Interviewer: What is the target, and where does the binder sit on it?

Designer: It is a carrier domain-containing protein from Acidobacteriaceae, possibly just one domain of it. The site is a largely helical surface with adjoining loops, where acidic side chains surround exposed hydrophobic ones. Every structure and binding outcome here is a computational estimate, with no measurement behind it.

Interviewer: The target sequence is: MGLDTVEIILRTEETFAIDLPDSDCAQVRTVGDLYRLVLEKLSLPYQPATETEAIPTAHNRSRLRTVTPFDFTTPDVWLTLKALIIDQLQVKDSEVHEQATFIHDLGCD

The starting design, a 91-residue minibinder, is: HHHHPPSPGNQARIRVLERERRPVKAIIMALLREKKGIFREYQRLMAGASGEADARAIRADYERKMDAVLARIAPYKRIDGRFRAQIRALQ

The predicted pose of the binder on its target:
Amino acid sequence: MGLDTVEIILRTEETFAIDLPDSDCAQVRTVGDLYRLVLEKLSLPYQPATETEAIPTAHNRSRLRTVTPFDFTTPDVWLTLKALIIDQLQVKDSEVHEQATFIHDLGCD
Amino acid sequence: HHHHPPSPGNQARIRVLERERRPVKAIIMALLREKKGIFREYQRLMAGASGEADARAIRADYERKMDAVLARIAPYKRIDGRFRAQIRALQ
Repeated sequence: MGLDTVEIILRTEETFAIDLPDSDCAQVRTVGDLYRLVLEKLSLPYQPATETEAIPTAHNRSRLRTVTPFDFTTPDVWLTLKALIIDQLQVKDSEVHEQATFIHDLGCD
Repeated sequence: HHHHPPSPGNQARIRVLERERRPVKAIIMALLREKKGIFREYQRLMAGASGEADARAIRADYERKMDAVLARIAPYKRIDGRFRAQIRALQ
């Protein structure tokens, strides 16, 4: 149980106003696992992160500025979670994708 | 780093660093538990909020408490970060 893992989970709960019990988090190994778990808790449909990443950054930034906890869309969840992970782990934007493992690919403690 | 086991000498140095890191990590974990408590109290109060002024006051108090606990965490996070960097360099 590393500090990065604890902090990412806590920040995710705070950001999305959801509960992430240990039993759910035990199954989280990749960024995509956490992304899908958040979508499930928010009752949002899954959409591959690659579809969100195909939209120009300027448009995606505009959406983030207008989002409230009750207005999250699936792209909002991805972009918000990605920004959180980049901030926490100090990794590059290009390193954060659904298949990236927290421990091995992102150096999560 | 992740695909190469450290040398026996580096393994021993990592064990020393992890032992020295442990009390700092424990302090951070305790503060993170306080942070979670602040968030859960905020959620409970917001669920019972009576009007916009009440909700605004609850949020302001939450933000002050959150800023304070994060400020308490920051110096220990810097110390722990130095341990993590030293360990990573040996792997």

How do they meet?

Designer: Mostly through the binder's first helix. Its K25, I28 and M29 gather around target L3, L32 lies against target E7 and L10, and F39 rests on target E13 and E14. Binder R21, K35, K36 and R40 form salt bridges with the target's acids, as do K77 and R84 from the second helix.

Interviewer: What does K35->H do in the binder's first helix?

Designer: The modelled interface deteriorates sharply. Lysine forms a salt bridge with target E14, whereas histidine hydrogen-bonds to it and touches target L10. The pose also shifts, bringing binder L32 against target V6. The new contacts apparently cannot replace the charge pair.

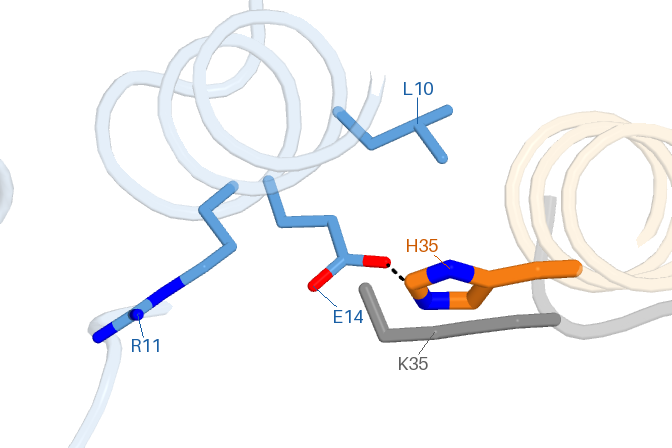
K35->H, with the old side chain in gray, the new one in orange and target L10, R11 and E14 in blue. Dashes in these pictures mark polar contacts in a single prediction; some don't hold up in repeat predictions, and the text doesn't count them.

Interviewer: And K35->Q?

Designer: Computed binding goes down. Glutamine lies against target L10 and E14 and hydrogen-bonds to the latter, but it is neutral. Losing the salt bridge again looks like the cost.

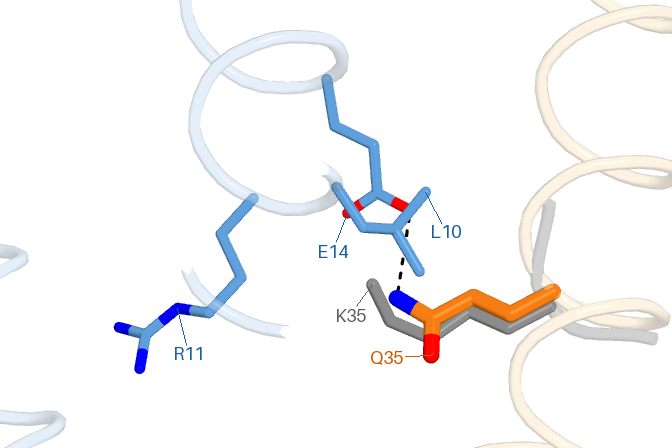
K35->Q beside target L10, R11 and E14.

Interviewer: How does R84->Y fare, in the second helix?

Designer: It is predicted to be very damaging. Arginine pairs with target D4, and with tyrosine the binder cannot be placed reliably. That suggests the salt bridge matters, though there are no trustworthy new contacts to inspect.

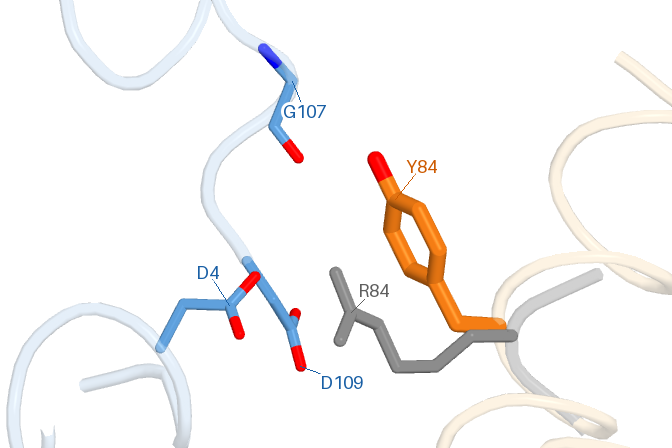
R84->Y laid onto the earlier design's pose, near target D4, G107 and D109.

Interviewer: What about Q43->Y together with R88->H?

Designer: The pair is predicted to be tolerated, with no real gain, so neither edit is kept. In the first helix, glutamine only grazes target A17, while tyrosine covers A17 and I18. Position 88, in the second helix, has no lasting target contact either way. Binder L32 gains target V6, but K77 stops resting against target E7, so gains and losses may cancel.

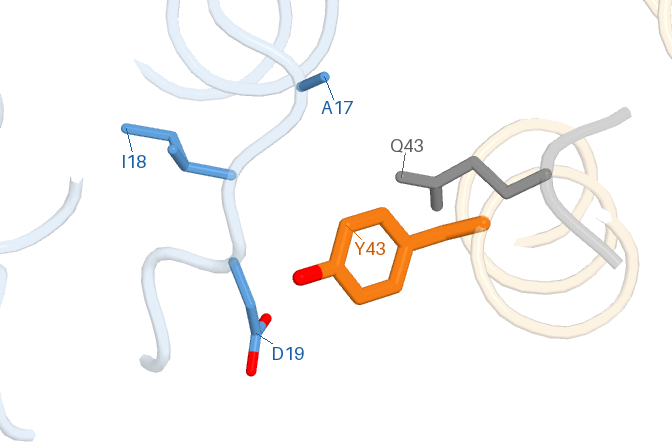
Q43->Y beside target A17, I18 and D19.

Interviewer: Suppose F39->H is combined with K77->I.

Designer: The calculation strongly disfavors that variant, and no dependable pose emerges. It gives up both the phenyl ring lying on target E13 and E14 and the lysine paired with target E7. Either loss could be responsible.

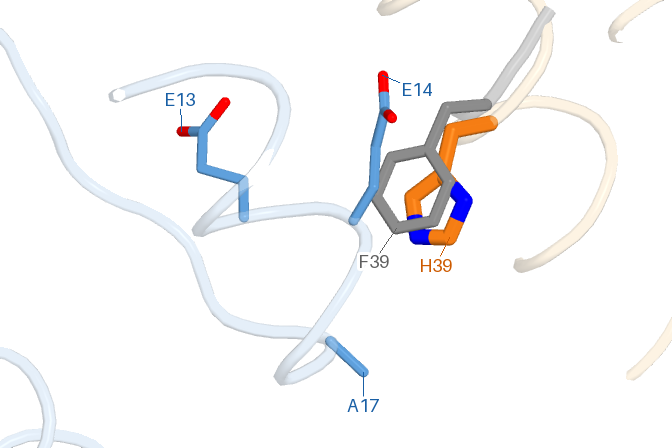
F39->H laid onto the earlier design's pose, with target E13, E14 and A17.

Interviewer: What happens with K35->Y?

Designer: Computed binding falls steeply, and the binder's placement becomes uncertain. Like histidine and glutamine, tyrosine lacks the steady positive charge that lysine offers target E14, which is probably their shared weakness.

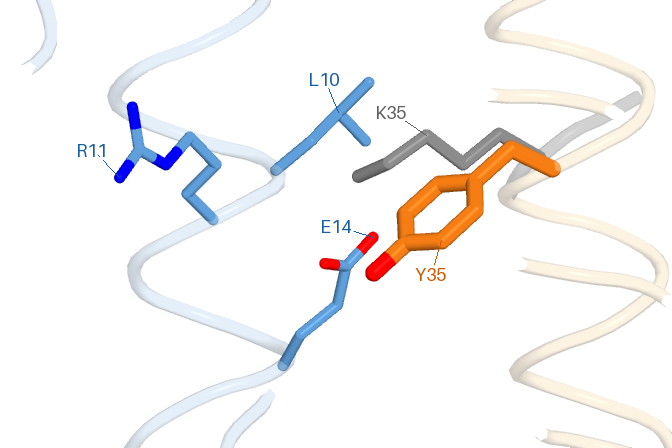
K35->Y laid onto the earlier design's pose, with target L10, R11 and E14.

Interviewer: And L32->M, in the first helix?

Designer: The modelled interface deteriorates greatly. Methionine touches target E7 and L10 just as leucine does, so the contacts do not explain the drop.

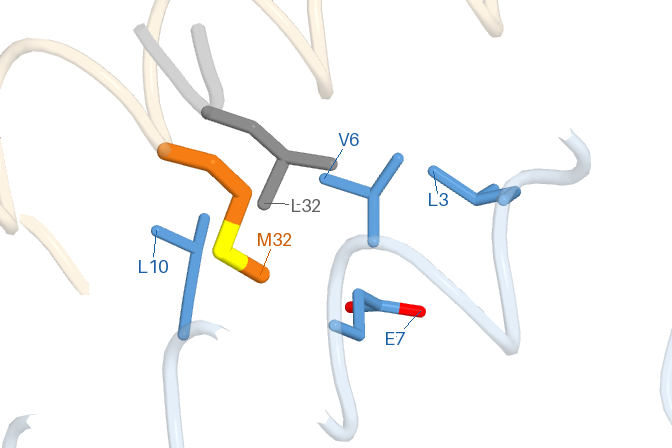
L32->M among target L3, V6, E7 and L10.

Interviewer: How about R21->K, earlier in that helix?

Designer: Computed binding is essentially unchanged, and arginine stays. Its salt bridge with target D109 gives way to a glancing contact from lysine, which suggests that this particular bridge contributes little.

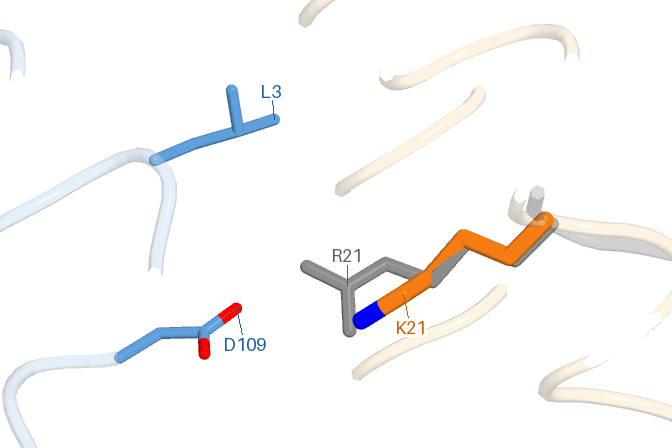
R21->K near target L3 and D109.

Interviewer: What does L32->Y do?

Designer: It is disfavored by the calculation. Tyrosine keeps leucine's contacts with target E7 and L10, reaches L3 and V6, and hydrogen-bonds to E7, while binder K77 loses its packing there. One possible cost is partly burying a hydroxyl, which sheds water that a single hydrogen bond may not repay.

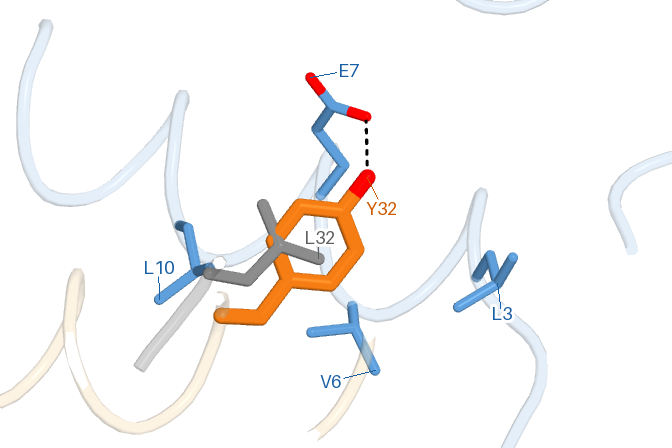
L32->Y among target L3, V6, E7 and L10.

Interviewer: And L32->W?

Designer: That is predicted to be severely damaging. Leucine sits against target E7 and L10, but the tryptophan variant has no reliable placement. Its double ring may be too bulky for the space.

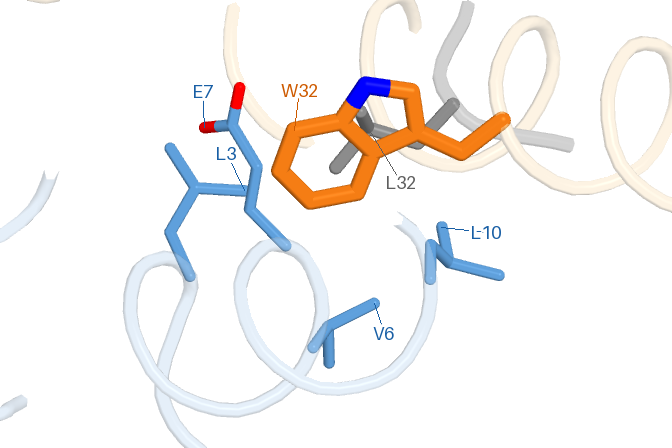
L32->W laid onto the earlier design's pose, with target L3, V6, E7 and L10.

Interviewer: What comes of L32->F with E52->P?

Designer: The modelled interface improves, and this variant replaces the start as the best design so far. Phenylalanine adds target L3 and V6 to leucine's E7 and L10, although binder K77 loses its packing against E7. The ring spans the same hydrophobic patch as tyrosine without a hydroxyl to accommodate. Position 52, in the second helix, makes no persistent target contact before or after. The ring is thus a plausible explanation, but the edits are not separated, and both carry forward.

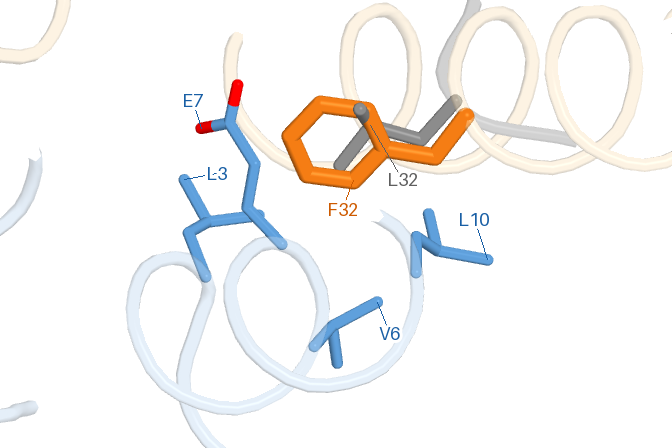
L32->F among target L3, V6, E7 and L10.

Interviewer: From there, what about F32->I with Q43->M?

Designer: Computed binding goes down. Isoleucine retains target V6 and E7 but loses L3 and L10, while methionine sits more fully on target A17 than glutamine does. Elsewhere, binder K25 gains a salt bridge to target D109 and K35 touches target L10, but K36 loses its bridge to target E13 and R84 its contact with D109. Reduced hydrophobic coverage may be the cause, though neither edit is isolated.

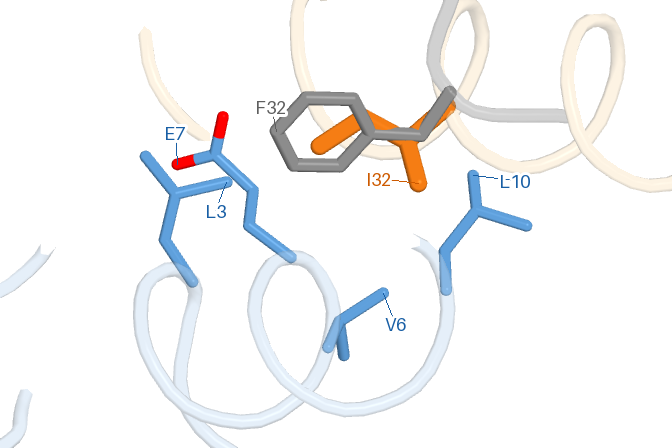
F32->I among target L3, V6, E7 and L10.

Interviewer: And Q43->L alone?

Designer: It is predicted to be advantageous and joins the best design so far. Leucine settles against target A17, which glutamine merely brushes, and binder F39 now reaches A17 too. A nonpolar side chain seems to suit alanine's methyl group. Tyrosine and methionine also reach it without an overall gain, but each comes with a second edit.

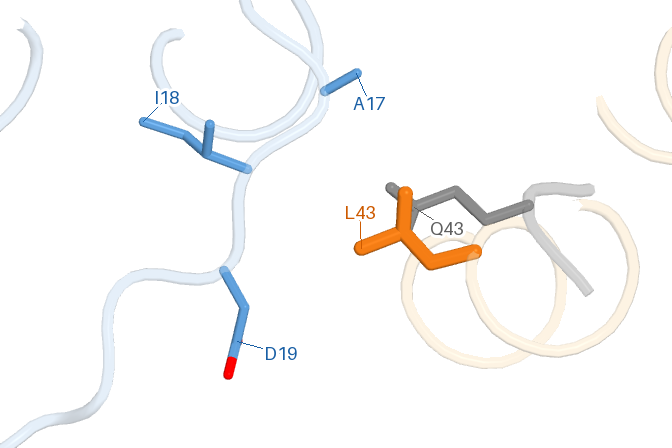
Q43->L beside target A17, I18 and D19.

Interviewer: What does L70->F do in the second helix?

Designer: The modelled interface holds about level, so the edit is not kept. Neither side chain engages the target consistently. Binder M66 picks up a contact with target E14, to no evident benefit.

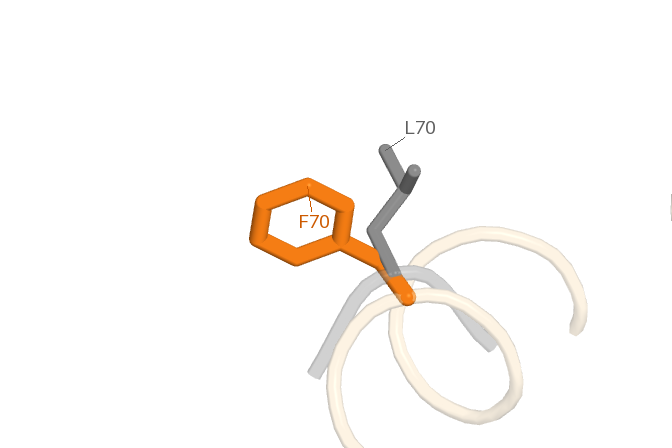
L70->F, with no target residue close enough to be drawn.

Interviewer: How does K35->R fare?

Designer: Computed binding goes up, and the edit is carried forward. Arginine preserves the salt bridge to target E14, adds one to E7 and lies against L10. Binder L43 also gains contact with target D19. Of the replacements tried here, only arginine keeps a full positive charge, and its long side chain and broad charged tip probably let it serve both acids.

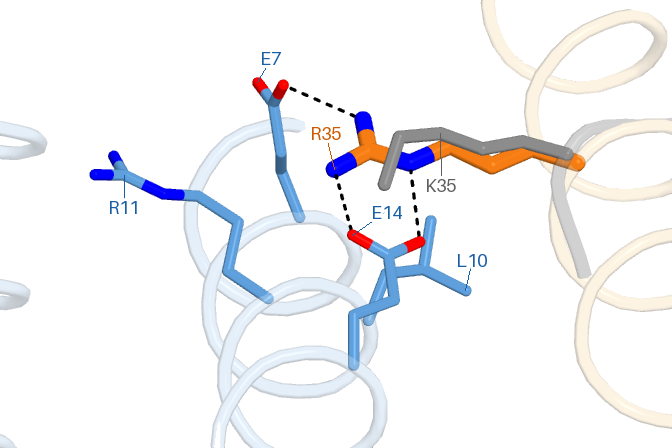
K35->R beside target E7, L10, R11 and E14.

Interviewer: What about F39->R with K77->H?

Designer: The calculation disfavors the pair. Phenylalanine by now touches target E13, E14, A17 and I18. Arginine keeps the first two and hydrogen-bonds to the E13 backbone, but leaves the hydrophobic pair. Histidine trades lysine's salt bridge and packing with target E7 for a hydrogen bond. Along the target's loop, binder K36 loses its hydrogen bond to the L20 backbone, R40 its bridge to D19, and L43 its contact with A17. Either edit, or both, could be to blame.

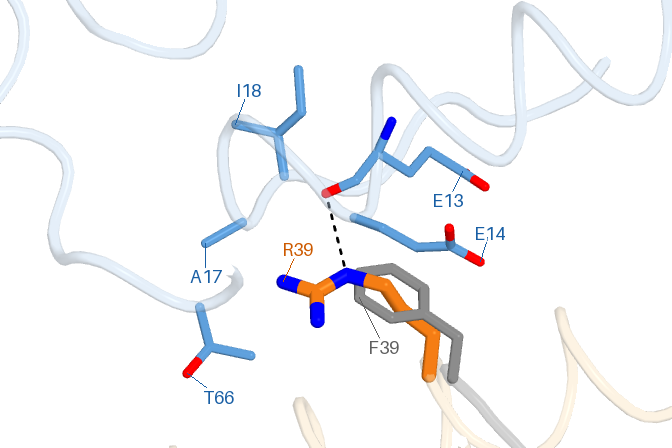
F39->R with target E13, E14, A17, I18 and T66.

Interviewer: Which design comes out best overall?

Designer: The one carrying L32->F, K35->R, Q43->L and E52->P. Its interface is confidently modelled, and its predicted binding is far better than the start's. Its sequence is: HHHHPPSPGNQARIRVLERERRPVKAIIMALFRERKGIFREYLRLMAGASGPADARAIRADYERKMDAVLARIAPYKRIDGRFRAQIRALQ

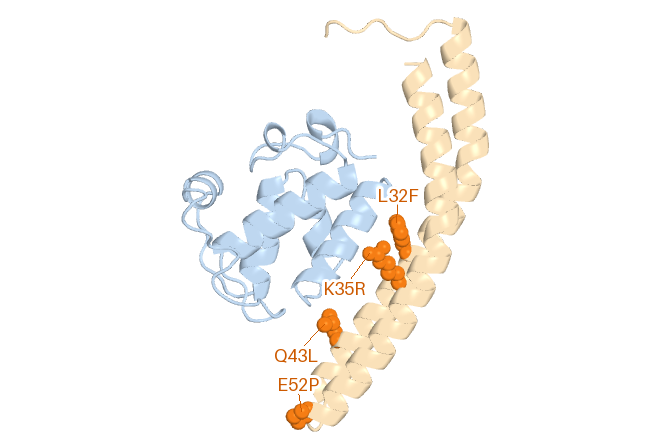
The whole final complex, with the target pale blue, the binder pale orange and the side chains that differ from the start as orange spheres.

Interviewer: So what does this target want from a binder?

Designer: The predictions favor a helix that lays hydrophobic side chains along the site, with positive charges placed to meet the target's acids. At binder position 32 they favor phenylalanine, seen only alongside E52->P, spanning target L3, V6, E7 and L10 next to binder I28 and M29. Position 35 does best with arginine between target E7 and E14. Toward the target's A17 loop, the favored pairing is phenylalanine at 39 and leucine at 43. Binder K36, R40, K77 and R84 retain salt bridges to target E13, D19, E7 and D4 respectively, while position 21 accepts either lysine or arginine.

The calculation argues against histidine, glutamine or tyrosine at 35, tyrosine at 84, and methionine, tyrosine or tryptophan at 32. It also disfavors both variants that replace F39 and K77 together. Extra contacts alone do not ensure better computed binding, especially when a hydrogen bond comes at the price of a salt bridge.